Q: The target is the dual adapter for phosphotyrosine and 3-phosphotyrosine and 3-phosphoinositide, possibly just one domain of it: FWASLGAFLFQLGTKEGYLTKQGGLVKTWKTRWFTLHRNELKYFKDQMSPEPIRILDLTECSAVQFDYSQERVNCFCLVFPFRTFYLCAKTGVEADEWIKILRWKLSQIRKQLDQREGTIRSRSFIFK

The starting design is a 63-residue minibinder: SELEELKEEIASLLKEYDRVNARLKRLRASGASLKAIRETYSEAERIADRILRALSRYQRAAQ

A model of the two together, with the target as the first chain:
């Protein structure tokens, strides 16, 4: 029972895969390896890279939105106070899956902050 | 007891969560429609939410 619950909590809201991201200063599109674990969305140069280029804290993300403004299809954006990130997936299915898991994660973060629960995702147990 | 009942509820939901995720994996492998994948993903999300609510009740009852 407790092992199964622990495995569920560890895997909850995890996802990995390649996405194409618009650059910050130079608006070129770069393919990056993205990982979603806990409340952190990281991206790397590729799957084999040992260090992330950036770690995004989803507690600061206010929205995940479809992005129809690009000439690319399957695009969405992540809205942060400091920057909006524009991402495109290879397929419509992949984009939909990313949007749904990210929106679900934001919803869970808001619920956890409202409830002030001490034993789920925001505690050090989950981060270790 | 309430604690045992909540444990049984969570255990049942964990099994259901596993079944739905296995179905989702098969749908993705078979090239199923976006609609079928979305519906299955939403079902998994609802089950995950139910598990988290039941866990919150368990923790309050154990205080």
């Amino acid at each position: 029972f407790w092992a199964s619950l622990g495995a569920f909590l560890f895997q909850l809201g995890t996802k990995e895969g390649y996405l194409t991201k618009q650059g910050g200063l130079v608006k070129t599109w770069k393919t990056r390896w993205f990982t979603l674990h806990r409340n952190e969305l990281k991206y790397f140069k590729d799957q084999m890279s040992p260090e992330p280029i950036r770690i995004l804290d989803l507690t600061e993300c206010s929205a995940v939105q479809f992005d129809y403004s690009q000439e690319r299809v399957n695009c969405f954006c992540l809205v942060f106070p400091f920057r909006t990130f524009y991402l495109c997936a290879k397929t419509g299915v992949e984009a939909d899956e990313w949007i749904k898991i990210l929106r679900w994660k934001l919803s869970q973060i808001r619920k956890q902050l409202d409830q002030r629960e001490g034993t789920i995702r925001s505690r050090s147990f989950i981060f270790k | 007891s309430e604690l045992e009942e909540l444990k049984e509820e969570i255990a049942s939901l964990l099994k259901e969560y596993d079944r739905v995720n296995a179905r989702l994996k098969r749908l993705r492998a078979s090239g199923a429609s976006l609609k079928a994948i979305r519906e299955t993903y939403s079902e998994a999300e609802r089950i995950a939410d139910r598990i988290l609510r039941a866990l919150s009740r368990y923790q309050r009852a154990a205080q």

Where do they meet?

A: Two binder helices lie against a largely helical site. The target offers a hydrophobic stretch, including Phe1, Leu5, Phe8, Leu9 and Leu12, and a mixed face running from Val93 through Asp96, Glu97, Lys100 and Ile101 to Trp104, Gln108 and Lys111. All structures and binding outcomes here are computed, not measured. Each variant is compared with the parent, the best design so far.

Q: What does changing the binder's Arg38 to Glu do?

A: Computed binding goes down. Arg38, on the second helix, forms a salt bridge with the target's Asp96. Glu would bring like charges together, probably repelling, though the variant has no reliable modelled placement.

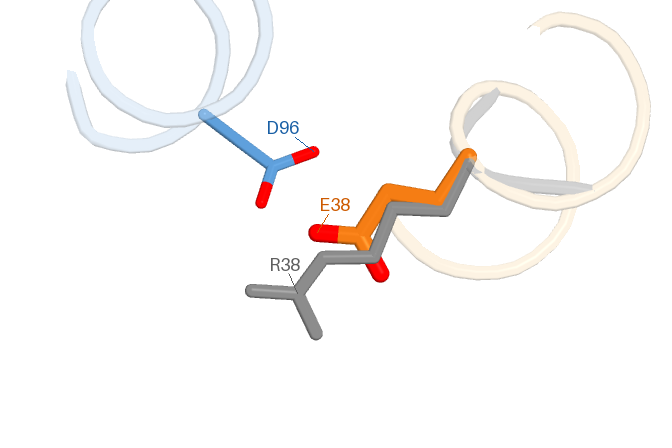
Arg38 to Glu near target Asp96, overlaid on the parent's pose, with the old side chain gray, the new one orange and target residues blue. In every panel, a dashed line is a polar contact in that particular model; the description keeps to bonds found in a majority of the models.

Q: And Arg38 to Lys?

A: This variant is predicted to bind more weakly, and its placement is also uncertain. Lys keeps the positive charge, so Asp96 may need the reach and broad hydrogen-bonding tip of Arg as well.

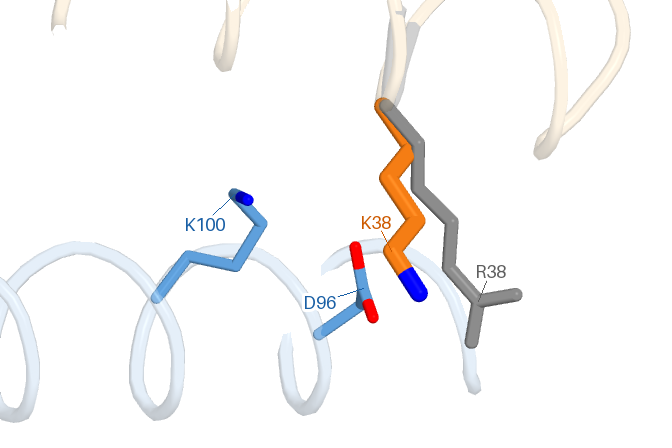
Arg38 to Lys, overlaid on the parent's pose, with target Asp96 and Lys100.

Q: What about Glu45 to Phe, further along that helix?

A: Computed binding goes up sharply. Glu45 touched only the target's Trp104, whereas Phe also lies against Lys100 and Ile101, and the binder's Tyr41 gains contact with Glu97. A ring probably suits this patch because Trp, Ile and the stem of Lys all offer nonpolar surface. This variant becomes the parent.

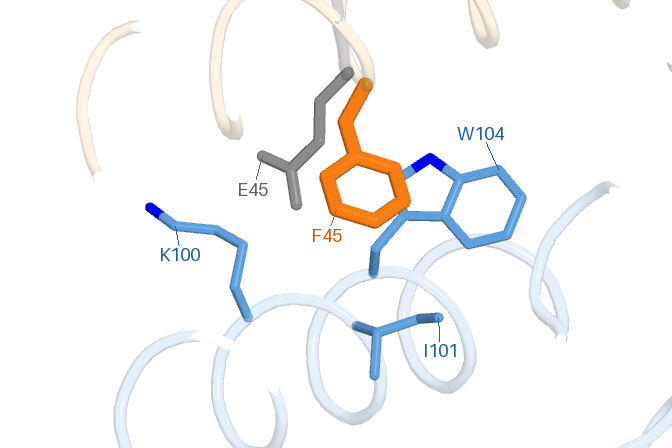
Glu45 to Phe with target Lys100, Ile101 and Trp104.

Q: How does Ile37 to Glu fare?

A: It is predicted to be very damaging. Ile37 rests on the target's Val93, which Glu only grazes, and the binder's Leu34 loses contact with Asp96. The likely cost is trading a hydrophobic contact for an acid in an already acidic neighborhood.

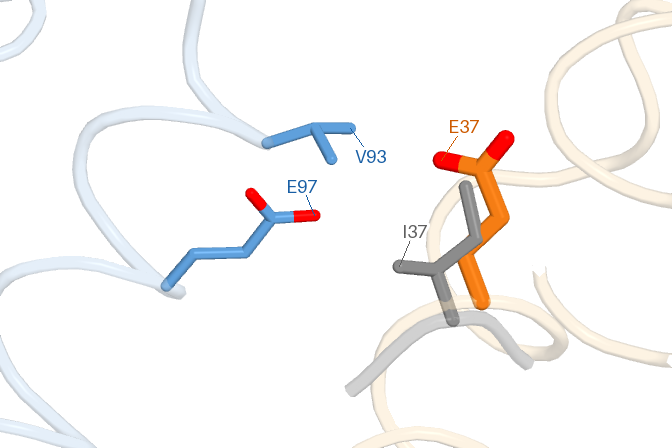
Ile37 to Glu with target Val93 and Glu97.

Q: On the first helix, what happens with Leu14 to Val?

A: It is predicted to be tolerated, with about the same binding. Leu14 meets the target's Ser4, Leu5 and Phe8, while the shorter Val keeps only Phe8. Elsewhere the first helix gains contacts with Trp2, Leu5 and Leu12 as the second loses some, so the changes may cancel. The parent keeps Leu.

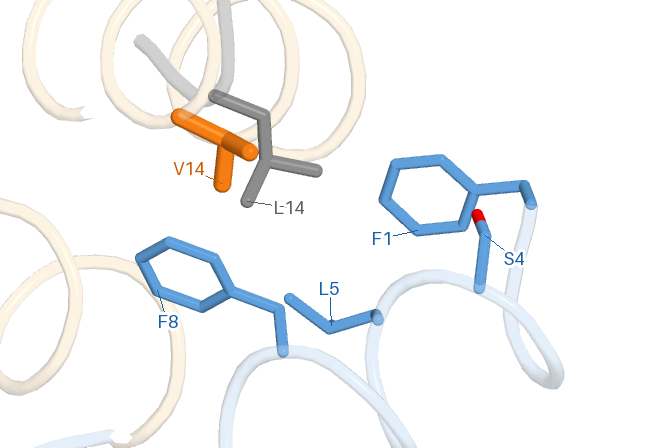
Leu14 to Val with target Phe1, Ser4, Leu5 and Phe8.

Q: And Leu55 to Ile, late in the second helix?

A: The variant is predicted to bind far more weakly. Leu55 spans the target's Leu5 and Leu9, but Ile reaches only Leu5. The two side chains are the same size, which suggests that the position of the branch matters here.

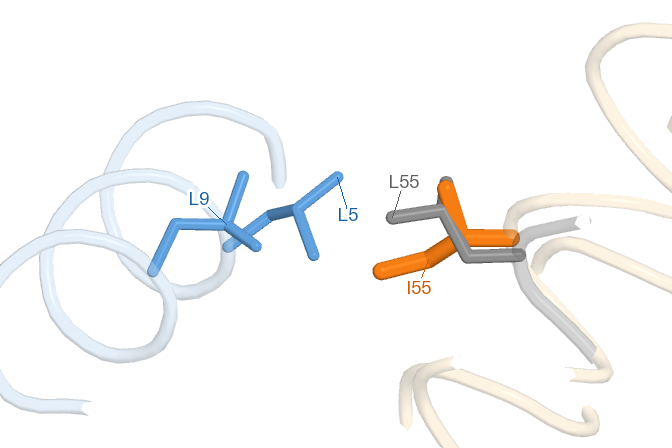
Leu55 to Ile with target Leu5 and Leu9.

Q: What comes of Leu52 to Phe?

A: Computed binding drops steeply. In the parent, Leu52 nestles against the target's Leu12 and Trp104, linking both parts of the site. A rigid ring may be too bulky there, but the modelled arrangement is too uncertain to confirm that.

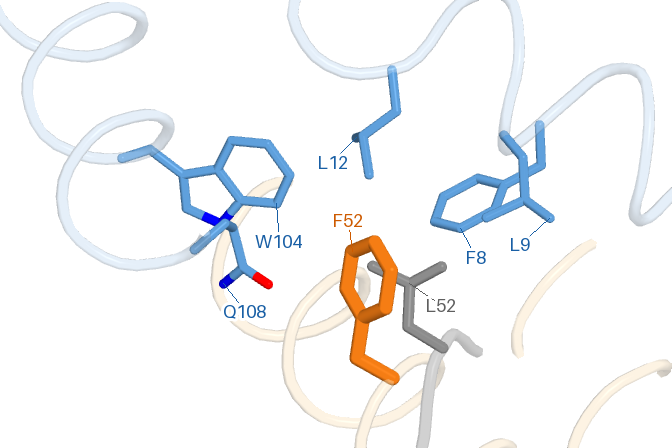
Leu52 to Phe with target Phe8, Leu9, Leu12, Trp104 and Gln108.

Q: Back on the first helix, what about Ile10 to Lys?

A: It is predicted to be severely damaging. Ile10 lies against the target's Phe1, and a flexible, charged side chain is plausibly a poor substitute. The variant has no dependable docked position.

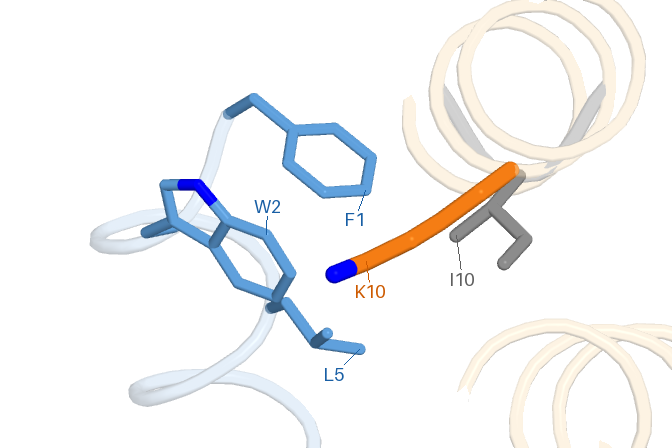
Ile10 to Lys, overlaid on the parent's pose, with target Phe1, Trp2 and Leu5.

Q: And Ile10 to Phe?

A: Computed binding again falls a long way, and the placement stays uncertain. Phe is hydrophobic too, so nonpolar character alone seems insufficient beside Phe1.

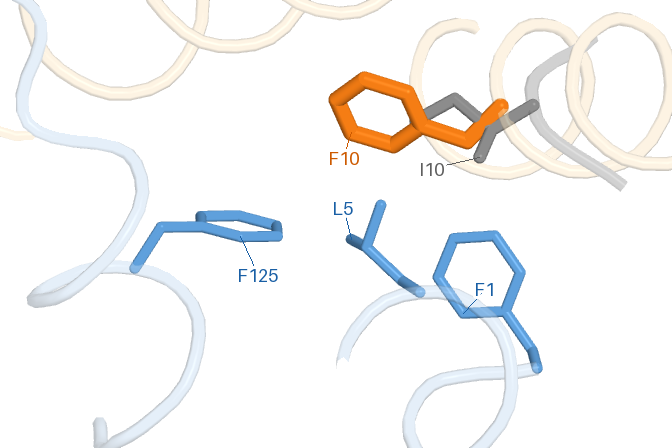
Ile10 to Phe with target Phe1, Leu5 and Phe125.

Q: What about Ile10 to Gln?

A: This too is predicted to bind much more weakly, without a trustworthy pose. Charged, aromatic and neutral polar replacements all fare poorly, suggesting a need for Ile's compact hydrophobic shape, whether to meet Phe1 or to support the binder's own fold.

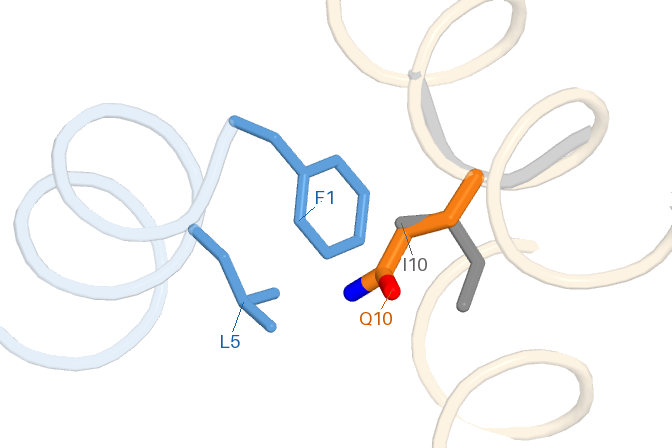
Ile10 to Gln, overlaid on the parent's pose, with target Phe1 and Leu5.

Q: How does Tyr41 to Trp, on the second helix, turn out?

A: Computed binding goes down. Tyr41 lies along the target's Glu97 and Lys100, and Trp keeps both while adding Ile101. The contacts do not explain the decline, though the larger ring may fit awkwardly.

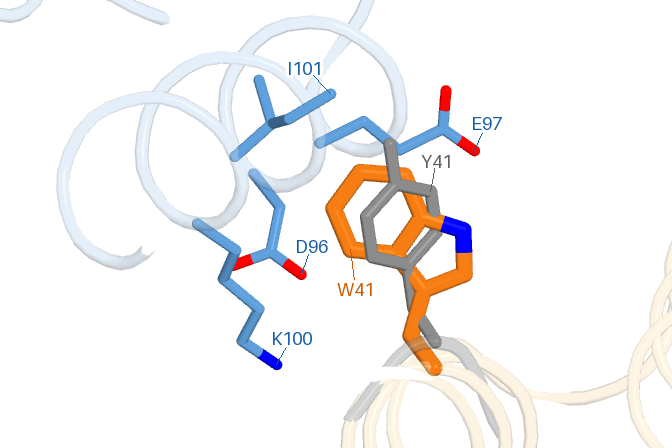
Tyr41 to Trp with target Asp96, Glu97, Lys100 and Ile101.

Q: What does Leu34 to Arg do?

A: It is predicted to be advantageous. Leu34, early in the second helix, touched the target's Val93 and Asp96. Arg instead lies against Gly92, hydrogen-bonds to its backbone and forms a salt bridge with Asp96. This acidic end of the site appears to welcome another long, positive side chain. The mutation joins Phe45 in the parent.

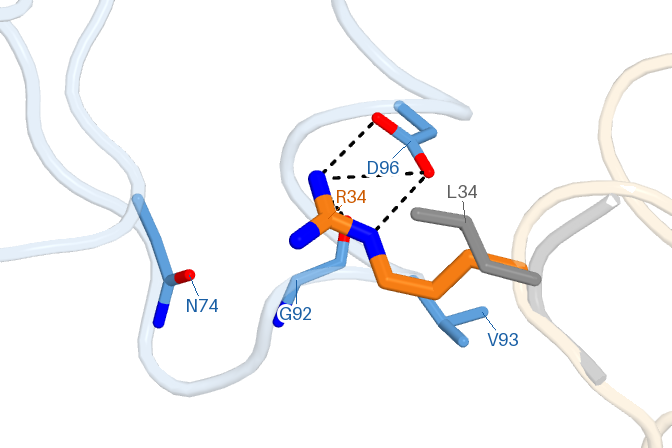
Leu34 to Arg with target Asn74, Gly92, Val93 and Asp96.

Q: And Leu55 to Phe?

A: Computed binding goes down heavily. Phe still meets the target's Leu5 and Leu9, but the binder's Arg38 loses its close packing with Asp96, and its Asp49 loses a salt bridge to Lys111. The ring may shift the helix. Together with the Ile variant, this points to a spot shaped for Leu.

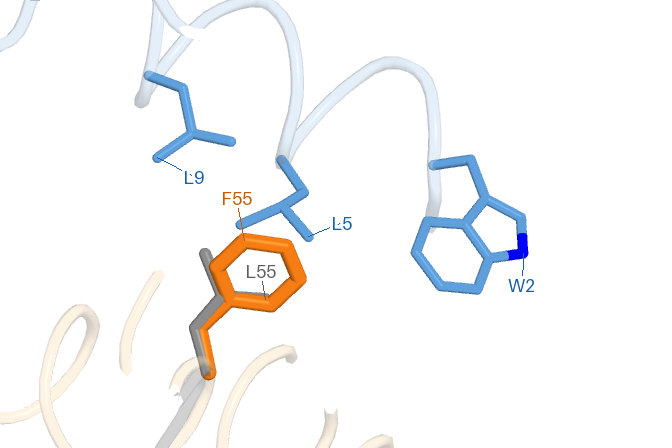
Leu55 to Phe with target Trp2, Leu5 and Leu9, the old binder overlaid on the new pose.

Q: What about Arg28 to Asn, on the first helix?

A: Computed binding is essentially unchanged. Arg28 forms a salt bridge with the target's Glu97, while Asn only brushes Val93 and Glu97. That bridge apparently adds little, perhaps because water competes for the charges. The parent retains Arg.

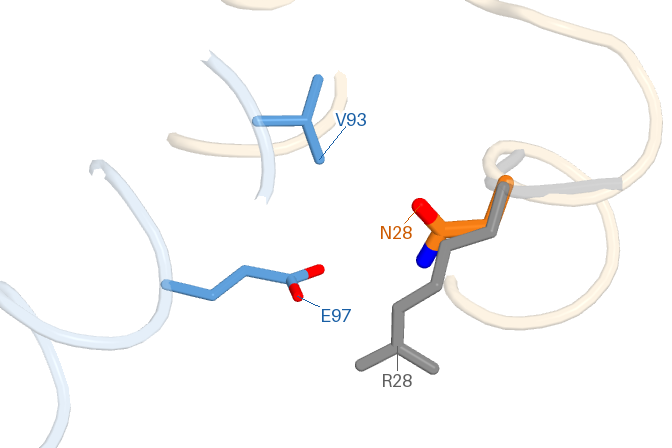
Arg28 to Asn with target Val93 and Glu97.

Q: What happens with Tyr41 to Phe?

A: The variant is predicted to bind more tightly and becomes the parent. Phe keeps the target's Glu97 and Lys100 and adds Ile101. Since Trp also reached Ile101, the benefit probably lies in how a smaller, wholly nonpolar ring fits. It comes despite the binder's Ser42 losing a hydrogen bond to Lys100 and its Asp49 losing the bridge to Lys111. An unfavorable approach of the binder's Arg53 to Lys111 also disappears, which may help.

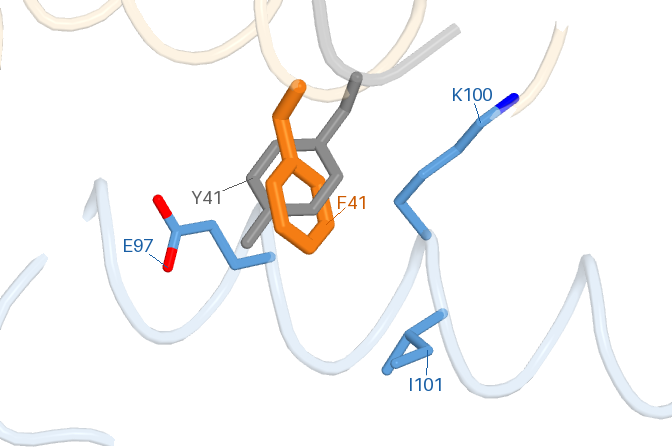
Tyr41 to Phe with target Glu97, Lys100 and Ile101.

Q: And Asp49 to Leu, two turns along the same helix?

A: It is predicted to be highly damaging. Asp49 hydrogen-bonds to the target's Trp104 and Gln108, whereas Leu can only lean on Trp104. Further away, the binder's Arg34 gives up Gly92 and its Asp96 salt bridge for Thr91, and contact with Val93 passes from Ile37 to Arg38. The hydrogen bonds may hold the whole helix in register.

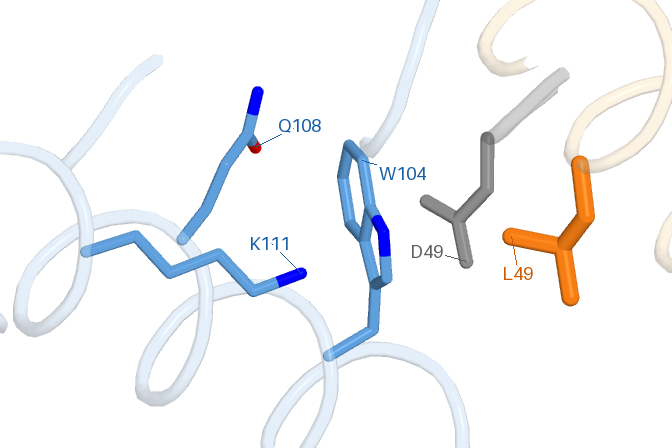
Asp49 to Leu with target Trp104, Gln108 and Lys111.

Q: Which design is best overall?

A: The one combining Glu45 to Phe, Leu34 to Arg and Tyr41 to Phe. It is predicted to bind far more tightly than the start, with a confidently modelled interface: SELEELKEEIASLLKEYDRVNARLKRLRASGASRKAIRETFSEAFRIADRILRALSRYQRAAQ

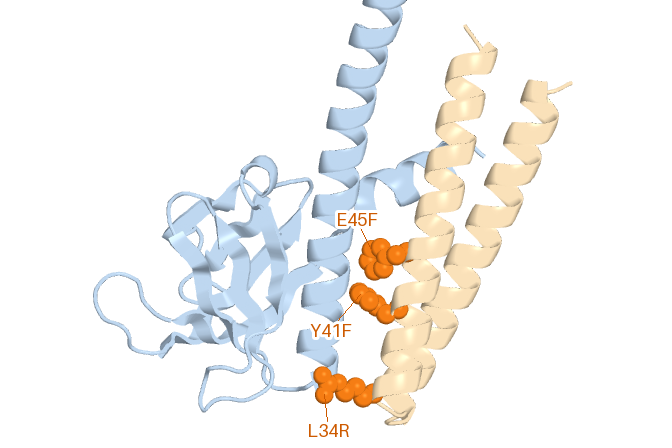
The whole final complex, with the target pale blue, the binder pale orange and side chains that differ from the start as orange spheres.

Q: So what does this target want from a binder?

A: The predictions favor Phe at binder positions 41 and 45, covering the target's Lys100, Ile101 and Trp104, with position 45 giving the largest gain. They favor Arg at 34 and 38 beside Asp96, and a hydrogen-bond acceptor, Asp49, facing Trp104 and Gln108.

They also favor closely fitted aliphatic side chains: Ile10 against the target's Phe1, Ile37 against Val93, Leu52 against Leu12, and Leu55 across Leu5 and Leu9. Binder positions 14 and 28 look more forgiving, each on the evidence of one mutation.

The changes they disfavor are acids at 37 or 38, Lys at 38, polar side chains at 10, Phe at 10, 52 or 55, Ile at 55, Trp at 41, and a hydrophobic replacement such as Leu at 49.